What does it take to hold on to a protein that offers mostly acid and a little grease? The target is an antibiotic biosynthesis monooxygenase family protein from Lederbergia, and the chain shown may be only one domain of it.

Target sequence: MNVYIAMGTYYFLKKLEEKHSNEKMVLMQNMEGCLLWHESTGQTIFQSPKKYELMEEIGEFENEGVVLCNFIPVRDENRPVFEYGITDKIKLLQNEPGLITSRILRPLSNDTYLHMTMWKDENHIHAWKNSTMYNHVHFHSKGTNIFSGPAYSTTYFVSEENDSDKDN

The binder is a small helical protein of 72 residues, and this is the version everything begins from.

Starting binder sequence: MSALARSKLRRLLISKMNKGELKANDPEFKSIYDFVKNARDSSKEVVRDRLAEFAKKQKISPSPFLRIVDSD

Backbone model:
Amino acid sequence: MNVYIAMGTYYFLKKLEEKHSNEKMVLMQNMEGCLLWHESTGQTIFQSPKKYELMEEIGEFENEGVVLCNFIPVRDENRPVFEYGITDKIKLLQNEPGLITSRILRPLSNDTYLHMTMWKDENHIHAWKNSTMYNHVHFHSKGTNIFSGPAYSTTYFVSEENDSDKDN
Amino acid sequence: MSALARSKLRRLLISKMNKGELKANDPEFKSIYDFVKNARDSSKEVVRDRLAEFAKKQKISPSPFLRIVDSD
């Protein structure tokens, strides 16, 4: 199972999603633009996707939610240590309040892992990011720096196809 | 206002911005976005009036915003 990610404008990505309506795709957006998330056992349909292998998953996508993407740059020689640590710790998320889904993605072309989580609202994200659980999932032994750079995060909202301004 | 309602309002604002109905660099957009984000202790009436005023200034329908407020 692979995950392909394309970034672009709303209407460009929306047309791709509609053209490939039988594919497992989720359109997401924030203040900076839009992201199309594609889960597939086949090849990408995007011209220049970010490519990942799905490592672990909890739960399923919903039509509403707030998505936190944590990007974690890991040195190539330290991938086995990182993967061993995070695979064990991700199981703790099963009981996290407000969690809808989790995906851990191995990069296929760069050094940056992606941990995606979907939540009922932003307050659950803030509570989790301030918890010791967040540190357990995203931080490993502090004696050896396994990371090739600082981790960073971005939030998105799942895009609704149903626009509420369709009033009479 | 509940966290869920505030999240839905912000998502609607972002959706309209990405569709070109609102401009991200407009001070009025930034102002309403921050107001909604911080409206935990605001009454439904205060939030409702602020969103209706915003929608009028932007010449868009207030109804999608007010439905979210009224359903909280």
């Amino acid at each position: 199972m692979n995950v392909y990610i394309a970034m672009g404008t709303y209407y460009f990505l929306k047309k791709l999603e509609e053209k490939h309506s039988n594919e497992k795709m989720v359109l997401m957006q924030n203040m900076e633009g839009c992201l199309l998330w594609h889960e597939s056992t086949g090849q990408t349909i995007f011209q220049s996707p970010k490519k990942y292998e799905l490592m672990e998953e909890i739960g399923e996508f919903e039509n509403e939610g707030v998505v936190l993407c944590n990007f974690i740059p890991v040195r190539d020689e330290n991938r086995p240590v990182f993967e061993y640590g995070i695979t064990d710790k991700i199981k703790l998320l099963q009981n996290e309040p407000g969690l809808i889904t989790s995906r851990i993605l191995r990069p296929l072309s760069n050094d940056t892992y992606l941990h995606m989580t979907m939540w009922k609202d932003e307050n659950h994200i803030h509570a989790w990011k301030n918890s010791t659980m967040y540190n357990h999932v995203h931080f490993h032994s502090k004696g050896t720096n396994i990371f090739s750079g600082p981790a960073y995060s971005t939030t998105y909202f799942v895009s609704e196809e149903n626009d509420s301004d369709k009033d009479n | 206002m509940s966290a869920l309602a505030r999240s839905k309002l912000r998502r609607l604002l972002i959706s309209k911005m990405n569709k070109g109905e609102l401009k991200a660099n407009d001070p009025e957009f930034k102002s309403i976005y921050d107001f909604v984000k911080n409206a935990r202790d605001s009454s439904k009436e205060v939030v409702r009036d602020r969103l209706a005023e915003f929608a009028k200034k932007q010449k868009i329908s207030p109804s999608p915003f007010l439905r979210i407020v009224d359903s909280d």

Now look at the site. The target's strands supply Q29, N30, G33, C34, V66, F157 and V158, and its loops add M31, N63, E64 and E160. Y10, Y11, E122 and N123 sit on helices nearby. So there are greasy patches at M31 and F157, a pair of tyrosines, and a good deal of negative charge.

The binder meets this surface mainly with its first helix. R10 forms a salt bridge with the target's E122, and R11 forms salt bridges with E64 and E160. I14 rests on Q29, N30, M31 and F157, while K19 lies against Y10 and Y11. Further along the chain, F29 and Y33 reach M31, and R67 pairs with D167. Keep in mind that the structures and the verdicts below are all computed, read from a model's own estimate of the interface, and that nothing here has been measured.

The starting binder is the first working design. What happens if two residues on helix 1 change together, A3V and K19H? A3 only grazes the target's N123, while K19 covers Y10 and Y11. This variant scores far below the working design, which stays as it is. The model no longer settles on a dependable placement for the binder, so there are no new contacts to interpret, and the pair can't be split into a guilty and an innocent half.

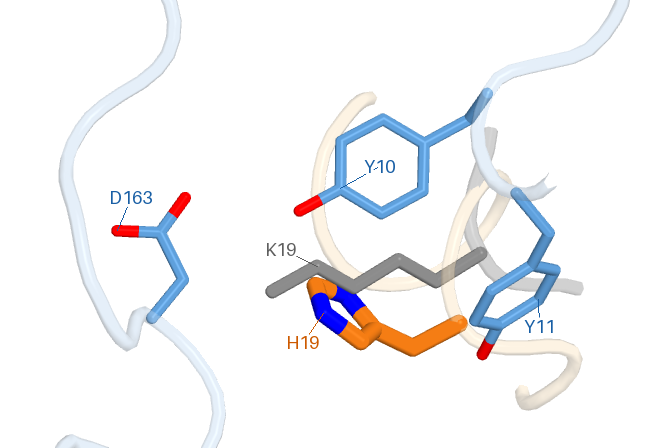
K19H on the binder near the target's Y10, Y11 and D163, with the old side chain in gray, the new one in orange and the target's residues in blue. Each close-up shows one of several predicted models, with close polar atoms joined by dashes; the description keeps to bonds found in a majority of the models.

Can a residue that does little be given a job? L12, on helix 1, has no lasting contact with the target, and the mutation is L12Y. It is predicted to be harmless, neither helping nor hurting, and it is not carried forward. Y12 brushes S164, D165 and D167, but a larger side chain that only skims the surface probably adds little.

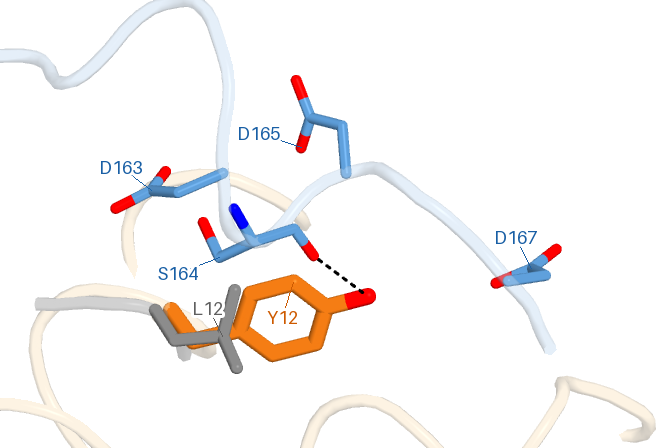
L12Y on the binder, with the target's S164, D165 and D167 and nearby D163.

What about a residue already busy? N18 hydrogen-bonds to the target's Q29 and to the backbone of N30, and it sits against C34. The mutation is N18H, made alone. Predicted affinity rises, and H18 joins the working design. The bond to Q29 goes, but the one to the N30 backbone stays, and H18 now lies against Y10, Q29, G33 and C34. Elsewhere, R11 gains hydrogen bonds to the backbones of N63 and V158. A likely reason is that the aromatic ring covers more of this patch, including the aromatic Y10.

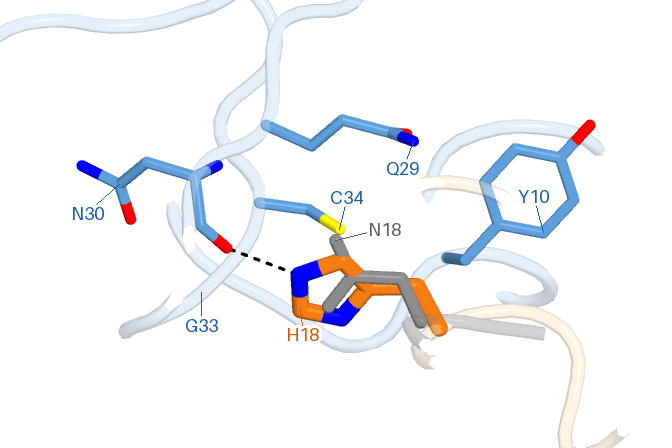
N18H on the binder, facing the target's Y10, Q29, N30, G33 and C34.

Does more bulk at the edge help? L4, near the start of helix 1, lightly touches K120 and D121, and P64, on helix 4, has no lasting contact in the working design. The variant carries L4F and P64A. Predicted affinity stays about level, and neither mutation is kept. F4 adds a light touch on E64, and A64 grazes D165. Both positions seem too marginal for these changes to register.

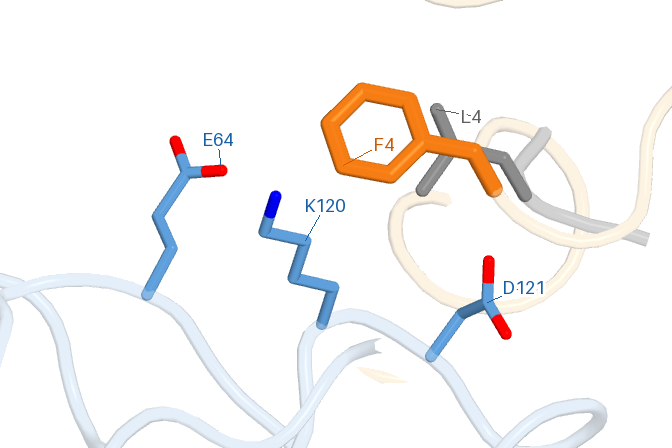
L4F on the binder, beside the target's E64, K120 and D121.

How much do the positive residues matter? R10 pairs with the acidic E122 and leans on F157. K19 covers Y10 and Y11, and its backbone hydrogen-bonds to Y11. The variant trims both, with R10A and K19S. It scores below the working design and is set aside. A10 still reaches F157 but has no charge to offer E122, and S19 keeps only the backbone bond. R11 also loses its salt bridge with E64. Lost charge pairing is a plausible cause, though the shorter residue at 19 could share the blame.

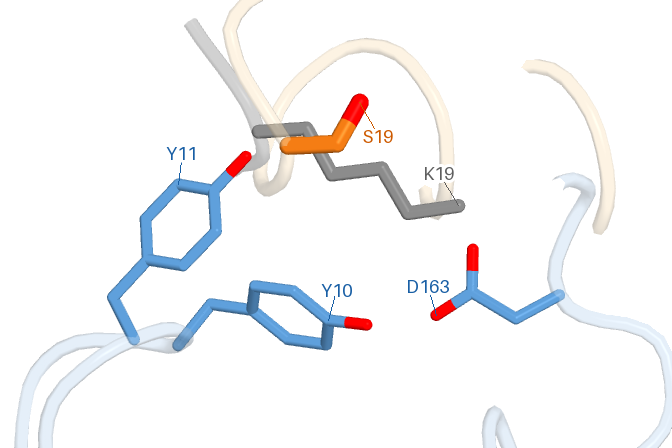
K19S on the binder, near the target's Y10, Y11 and D163.

Can very small changes of shape matter? S7 grazes V66, E122 and F157, and I14 rests on Q29, N30, M31 and F157. The mutations are S7T, which adds a methyl group, and I14V, which removes one. Together they are predicted to be helpful, and both enter the working design. T7 now sits firmly against V66, D121 and F157 and hydrogen-bonds to the backbone of E122, while V14 keeps every contact I14 had. R11 gives up its bond to the N63 backbone. The new contacts point towards T7, but the two mutations were never separated.

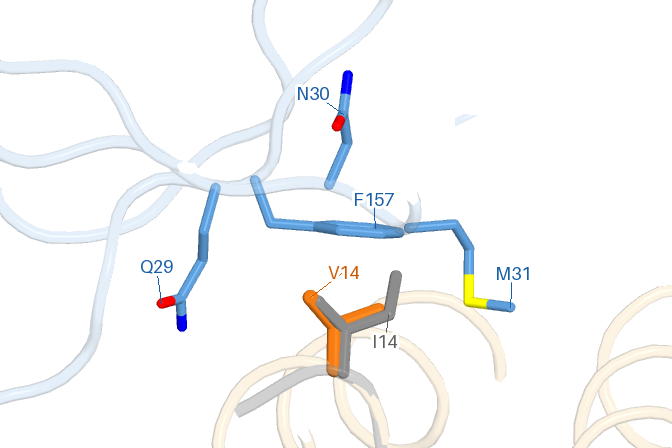
I14V on the binder, over the target's Q29, N30, M31 and F157.

Would a negative charge be tolerated on helix 1? L12 grazes S164, and K19 holds Y10 and Y11 as before, with its backbone bond to Y11. The variant combines L12E with K19N. Predicted affinity falls, and the working design stands. E12 ends up near the target's E160, acid beside acid, and N19 keeps Y10 and the backbone bond but loses its cover of Y11. K8 does gain a salt bridge with E64. Repulsion at 12 and lost contact at 19 are both reasonable suspects.

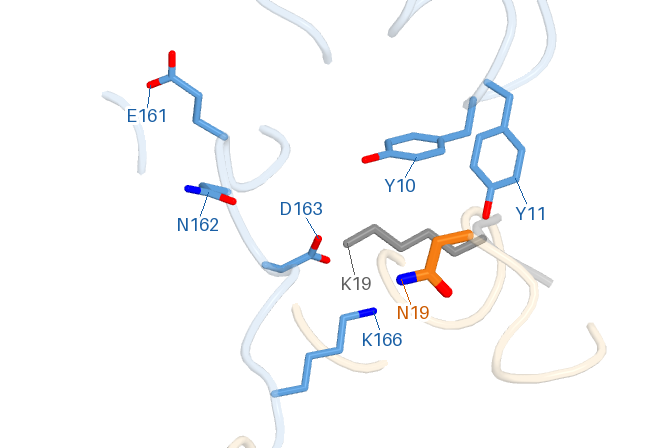
K19N on the binder, with the target's Y10, Y11, E161, N162, D163 and K166.

What if K19N comes with a different partner? This time it is joined by K37H, on helix 2, where K37 has no lasting contact. K19 again starts out against both tyrosines, with its backbone bonded to Y11. This variant too scores below the working design, and nothing is kept. N19 touches only Y10 and the backbone bond is gone, while H37 just grazes E122. K19N has now appeared in two losing pairs, and its shorter side chain covers less of the tyrosines, which raises suspicion without proving it.

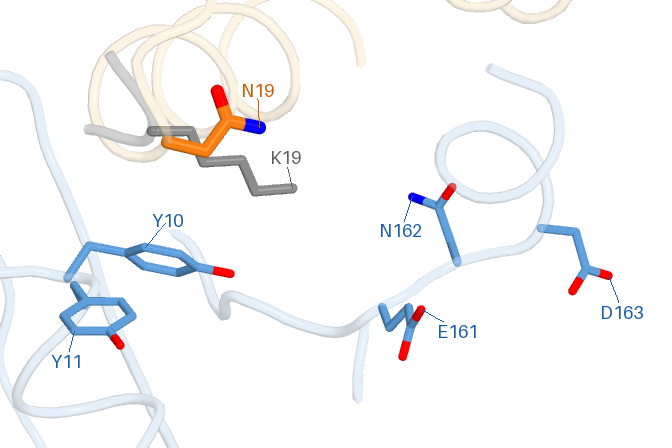
K19N on the binder, beside the target's Y10, Y11, E161, N162 and D163.

Is an acid at the edge as risky as one further in? L4 lightly touches K120 and D121, and K37 touches nothing steadily. The mutations are L4D and K37R. Predicted affinity barely moves, and the working design is unchanged. D4 lies near D121, which should be unfavorable, while R37 still finds no partner. Perhaps the repulsion is weak at this rim, but the contacts alone don't settle it.

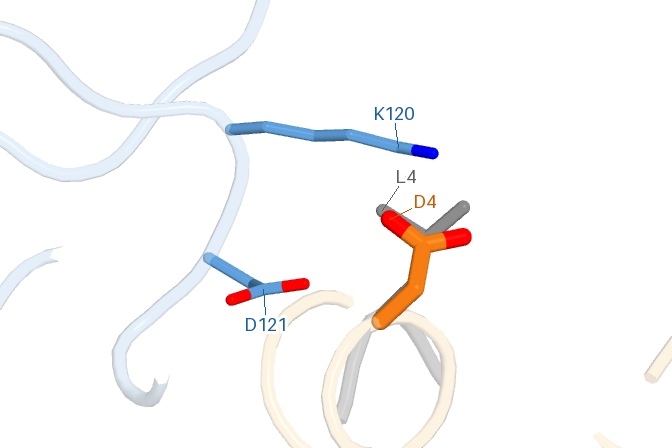
L4D on the binder, close to the target's K120 and D121.

Could polar groups do better in these places? L4 still has only its light contacts with K120 and D121, and L12 only grazes S164. The variant carries L4Y and L12S. It scores level with the working design, so neither is adopted. Y4 makes a hydrogen bond to E64, and S12 brushes E160. R11 gains hydrogen bonds to the backbones of N63 and S159 but loses its salt bridge with E160, so gains and losses may roughly cancel.

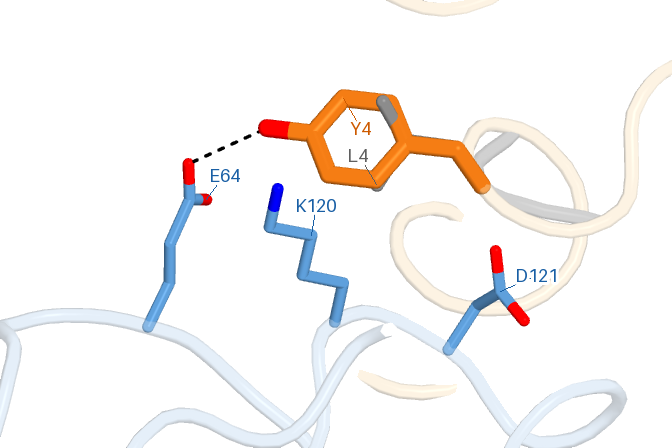
L4Y on the binder, reaching towards the target's E64, K120 and D121.

Must residue 7 be polar? T7 sits against V66, D121 and F157 and hydrogen-bonds to the backbone of E122. The mutation T7M comes with L4H, at the position that skims K120 and D121. The pair is predicted to be harmless, with no real gain, and is dropped. M7 trades its hydrogen bond for greasy contact with G65, V66 and F157, while H4 bonds to the K120 backbone. K8 also gains a salt bridge with E64, and R11 a bond to the N63 backbone. With so much shifting at once, the cost of losing T7's bond can't be read off.

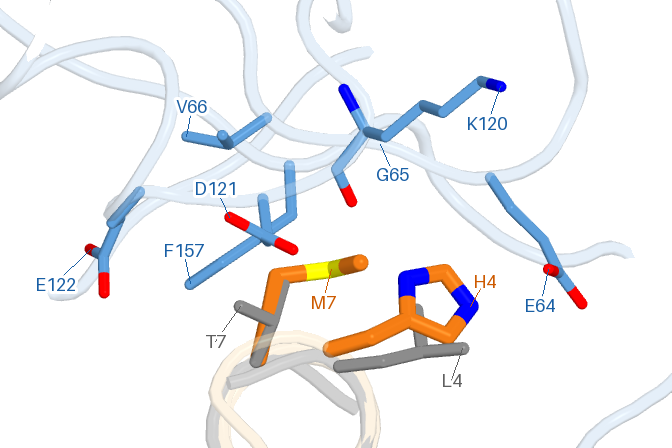
T7M and L4H on the binder, around the target's E64, G65, V66, K120, D121, E122 and F157.

If a ring suits position 18, is a different ring as good? H18 lies against Y10, Q29, G33 and C34 and bonds to the N30 backbone. The variant has H18Y, along with P64Q, where P64 grazes S164 and D165. Predicted affinity holds steady, and H18 and P64 remain. Y18 keeps all those contacts and adds a bond to the G33 backbone, while Q64 loses its light touch. Nearby, T7 lets go of F157, and K19 loses both its cover of Y11 and its backbone bond there. R11 regains its bond to the N63 backbone. Those losses may offset what tyrosine brings.

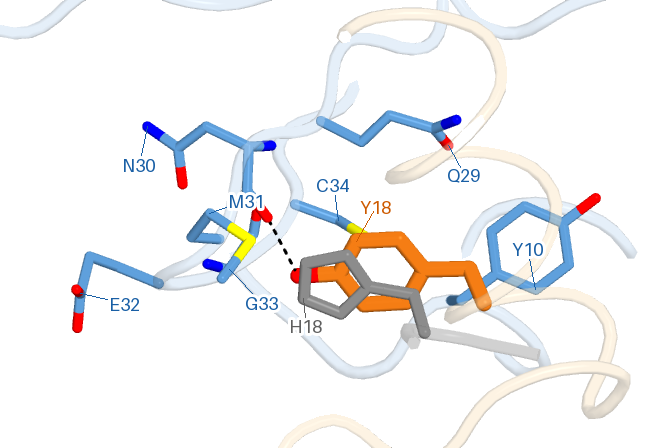
H18Y on the binder, among the target's Y10, Q29, N30, M31, E32, G33 and C34.

Would an aromatic residue grip M31 better than methionine does? M17 rests on M31, and M17F is tested alone. The variant scores about even with the working design, and M17 stays. F17 only skims M31, and V14 loses its contact there. K30 reaches M31 instead, Y33 reaches F157, and R11 bonds to the N63 backbone. The neighbors seem to make up for the looser fit.

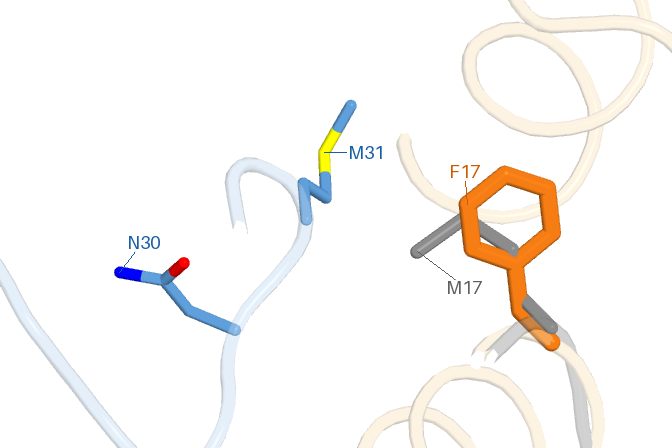
M17F on the binder, near the target's N30 and M31.

Does every arginine on this helix earn its place? R6 only brushes N123, and the single mutation is R6V. It is predicted to be harmless, and R6 is retained. V6 has no steady contact, while R40 picks up a hydrogen bond to N123. Unlike R10, R6 has no acidic partner to lose, which may be why its charge isn't missed.

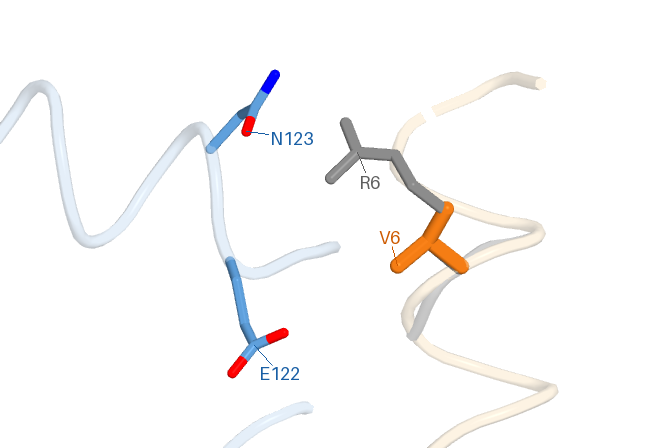
R6V on the binder, beside the target's E122 and N123.

Can one positive residue be better than another? K8 grazes the acidic E64. The mutation K8R is paired with Y33S, on helix 2, where Y33 rests on M31. Predicted affinity increases, and both mutations are carried forward. R8 settles against E64 and forms a salt bridge with it, S33 has no steady contact, and T7 gains contact with E122. The new charge pair is the likelier source of the gain, but the two changes were not tested apart.

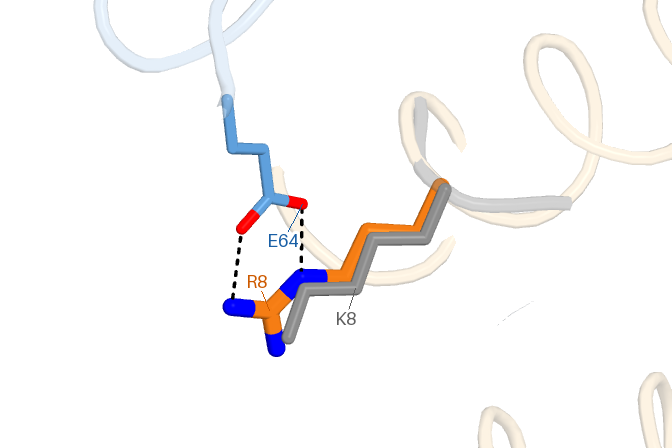
K8R on the binder, facing the target's E64.

What if the charge at 10 is kept and the residue at 14 is enlarged? R10 forms its salt bridge with E122 and leans on F157, and V14 rests on Q29, N30, M31 and F157. The variant has R10K and V14F. Predicted affinity decreases, and the working design stands. K10 keeps all of R10's contacts, while F14 loses Q29. T7 loses E122, and R11 loses its salt bridge with E160. The larger ring may fit this patch poorly, though R10K can't be cleared.

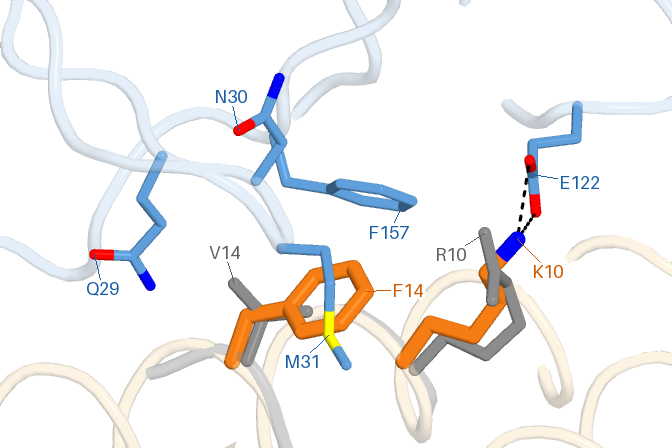
V14F and R10K on the binder, near the target's Q29, N30, M31, E122 and F157.

So which design comes out on top? It is the one that entered that last comparison, carrying S7T, K8R, I14V, N18H and Y33S. It is predicted to bind far better than the starting binder, and the model is confident of its interface.

Final binder sequence: MSALARTRLRRLLVSKMHKGELKANDPEFKSISDFVKNARDSSKEVVRDRLAEFAKKQKISPSPFLRIVDSD

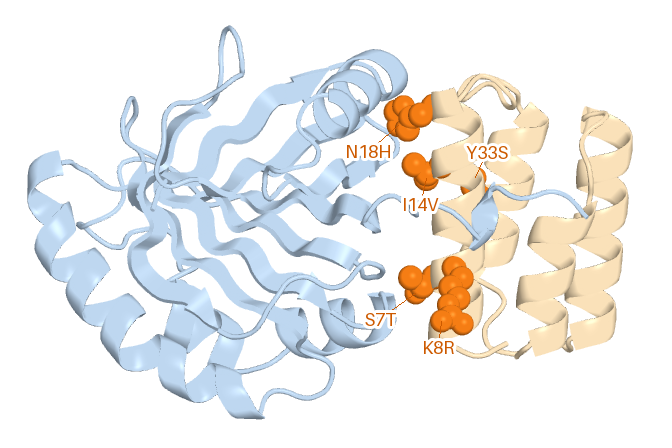
The whole complex, with the target in pale blue, the binder in pale orange and the side chains changed from the start as orange spheres.

What, then, does this target want? Above all, the predictions favor a first helix that brings positive charge to the target's acids. R8 pairs with E64, R10 with E122, and R11 with both E64 and E160. R11 was never changed, so its value is inferred from its contacts. Removing the charge at 10 belonged to a losing pair. Lysine there kept the salt bridge but also sat in a losing pair, so arginine is the safer choice.

Between those charges, the predictions favor compact side chains. Threonine at 7 reaches both greasy and polar neighbors, though methionine came out level in company with another change. Valine at 14 fits over M31 and F157, and phenylalanine there was part of a losing pair. At 18 an aromatic residue that can also hydrogen-bond looks best: histidine won on its own, and tyrosine, tested with a change at 64, matched it. Keep lysine at 19 to cover Y10 and Y11, since histidine, serine and asparagine all appeared in losing pairs, though never alone.

What should be avoided? Be wary of an acid at 12, beside E160, and of altering A3, although neither was isolated. Expect little from position 4, where phenylalanine, aspartate, tyrosine and histidine all left the prediction about level, or from 6, 17 and 64, where the changes tried made no clear difference. The predictions favor spending effort where the binder can meet an acid, a ring or a greasy patch squarely, and not at the rim.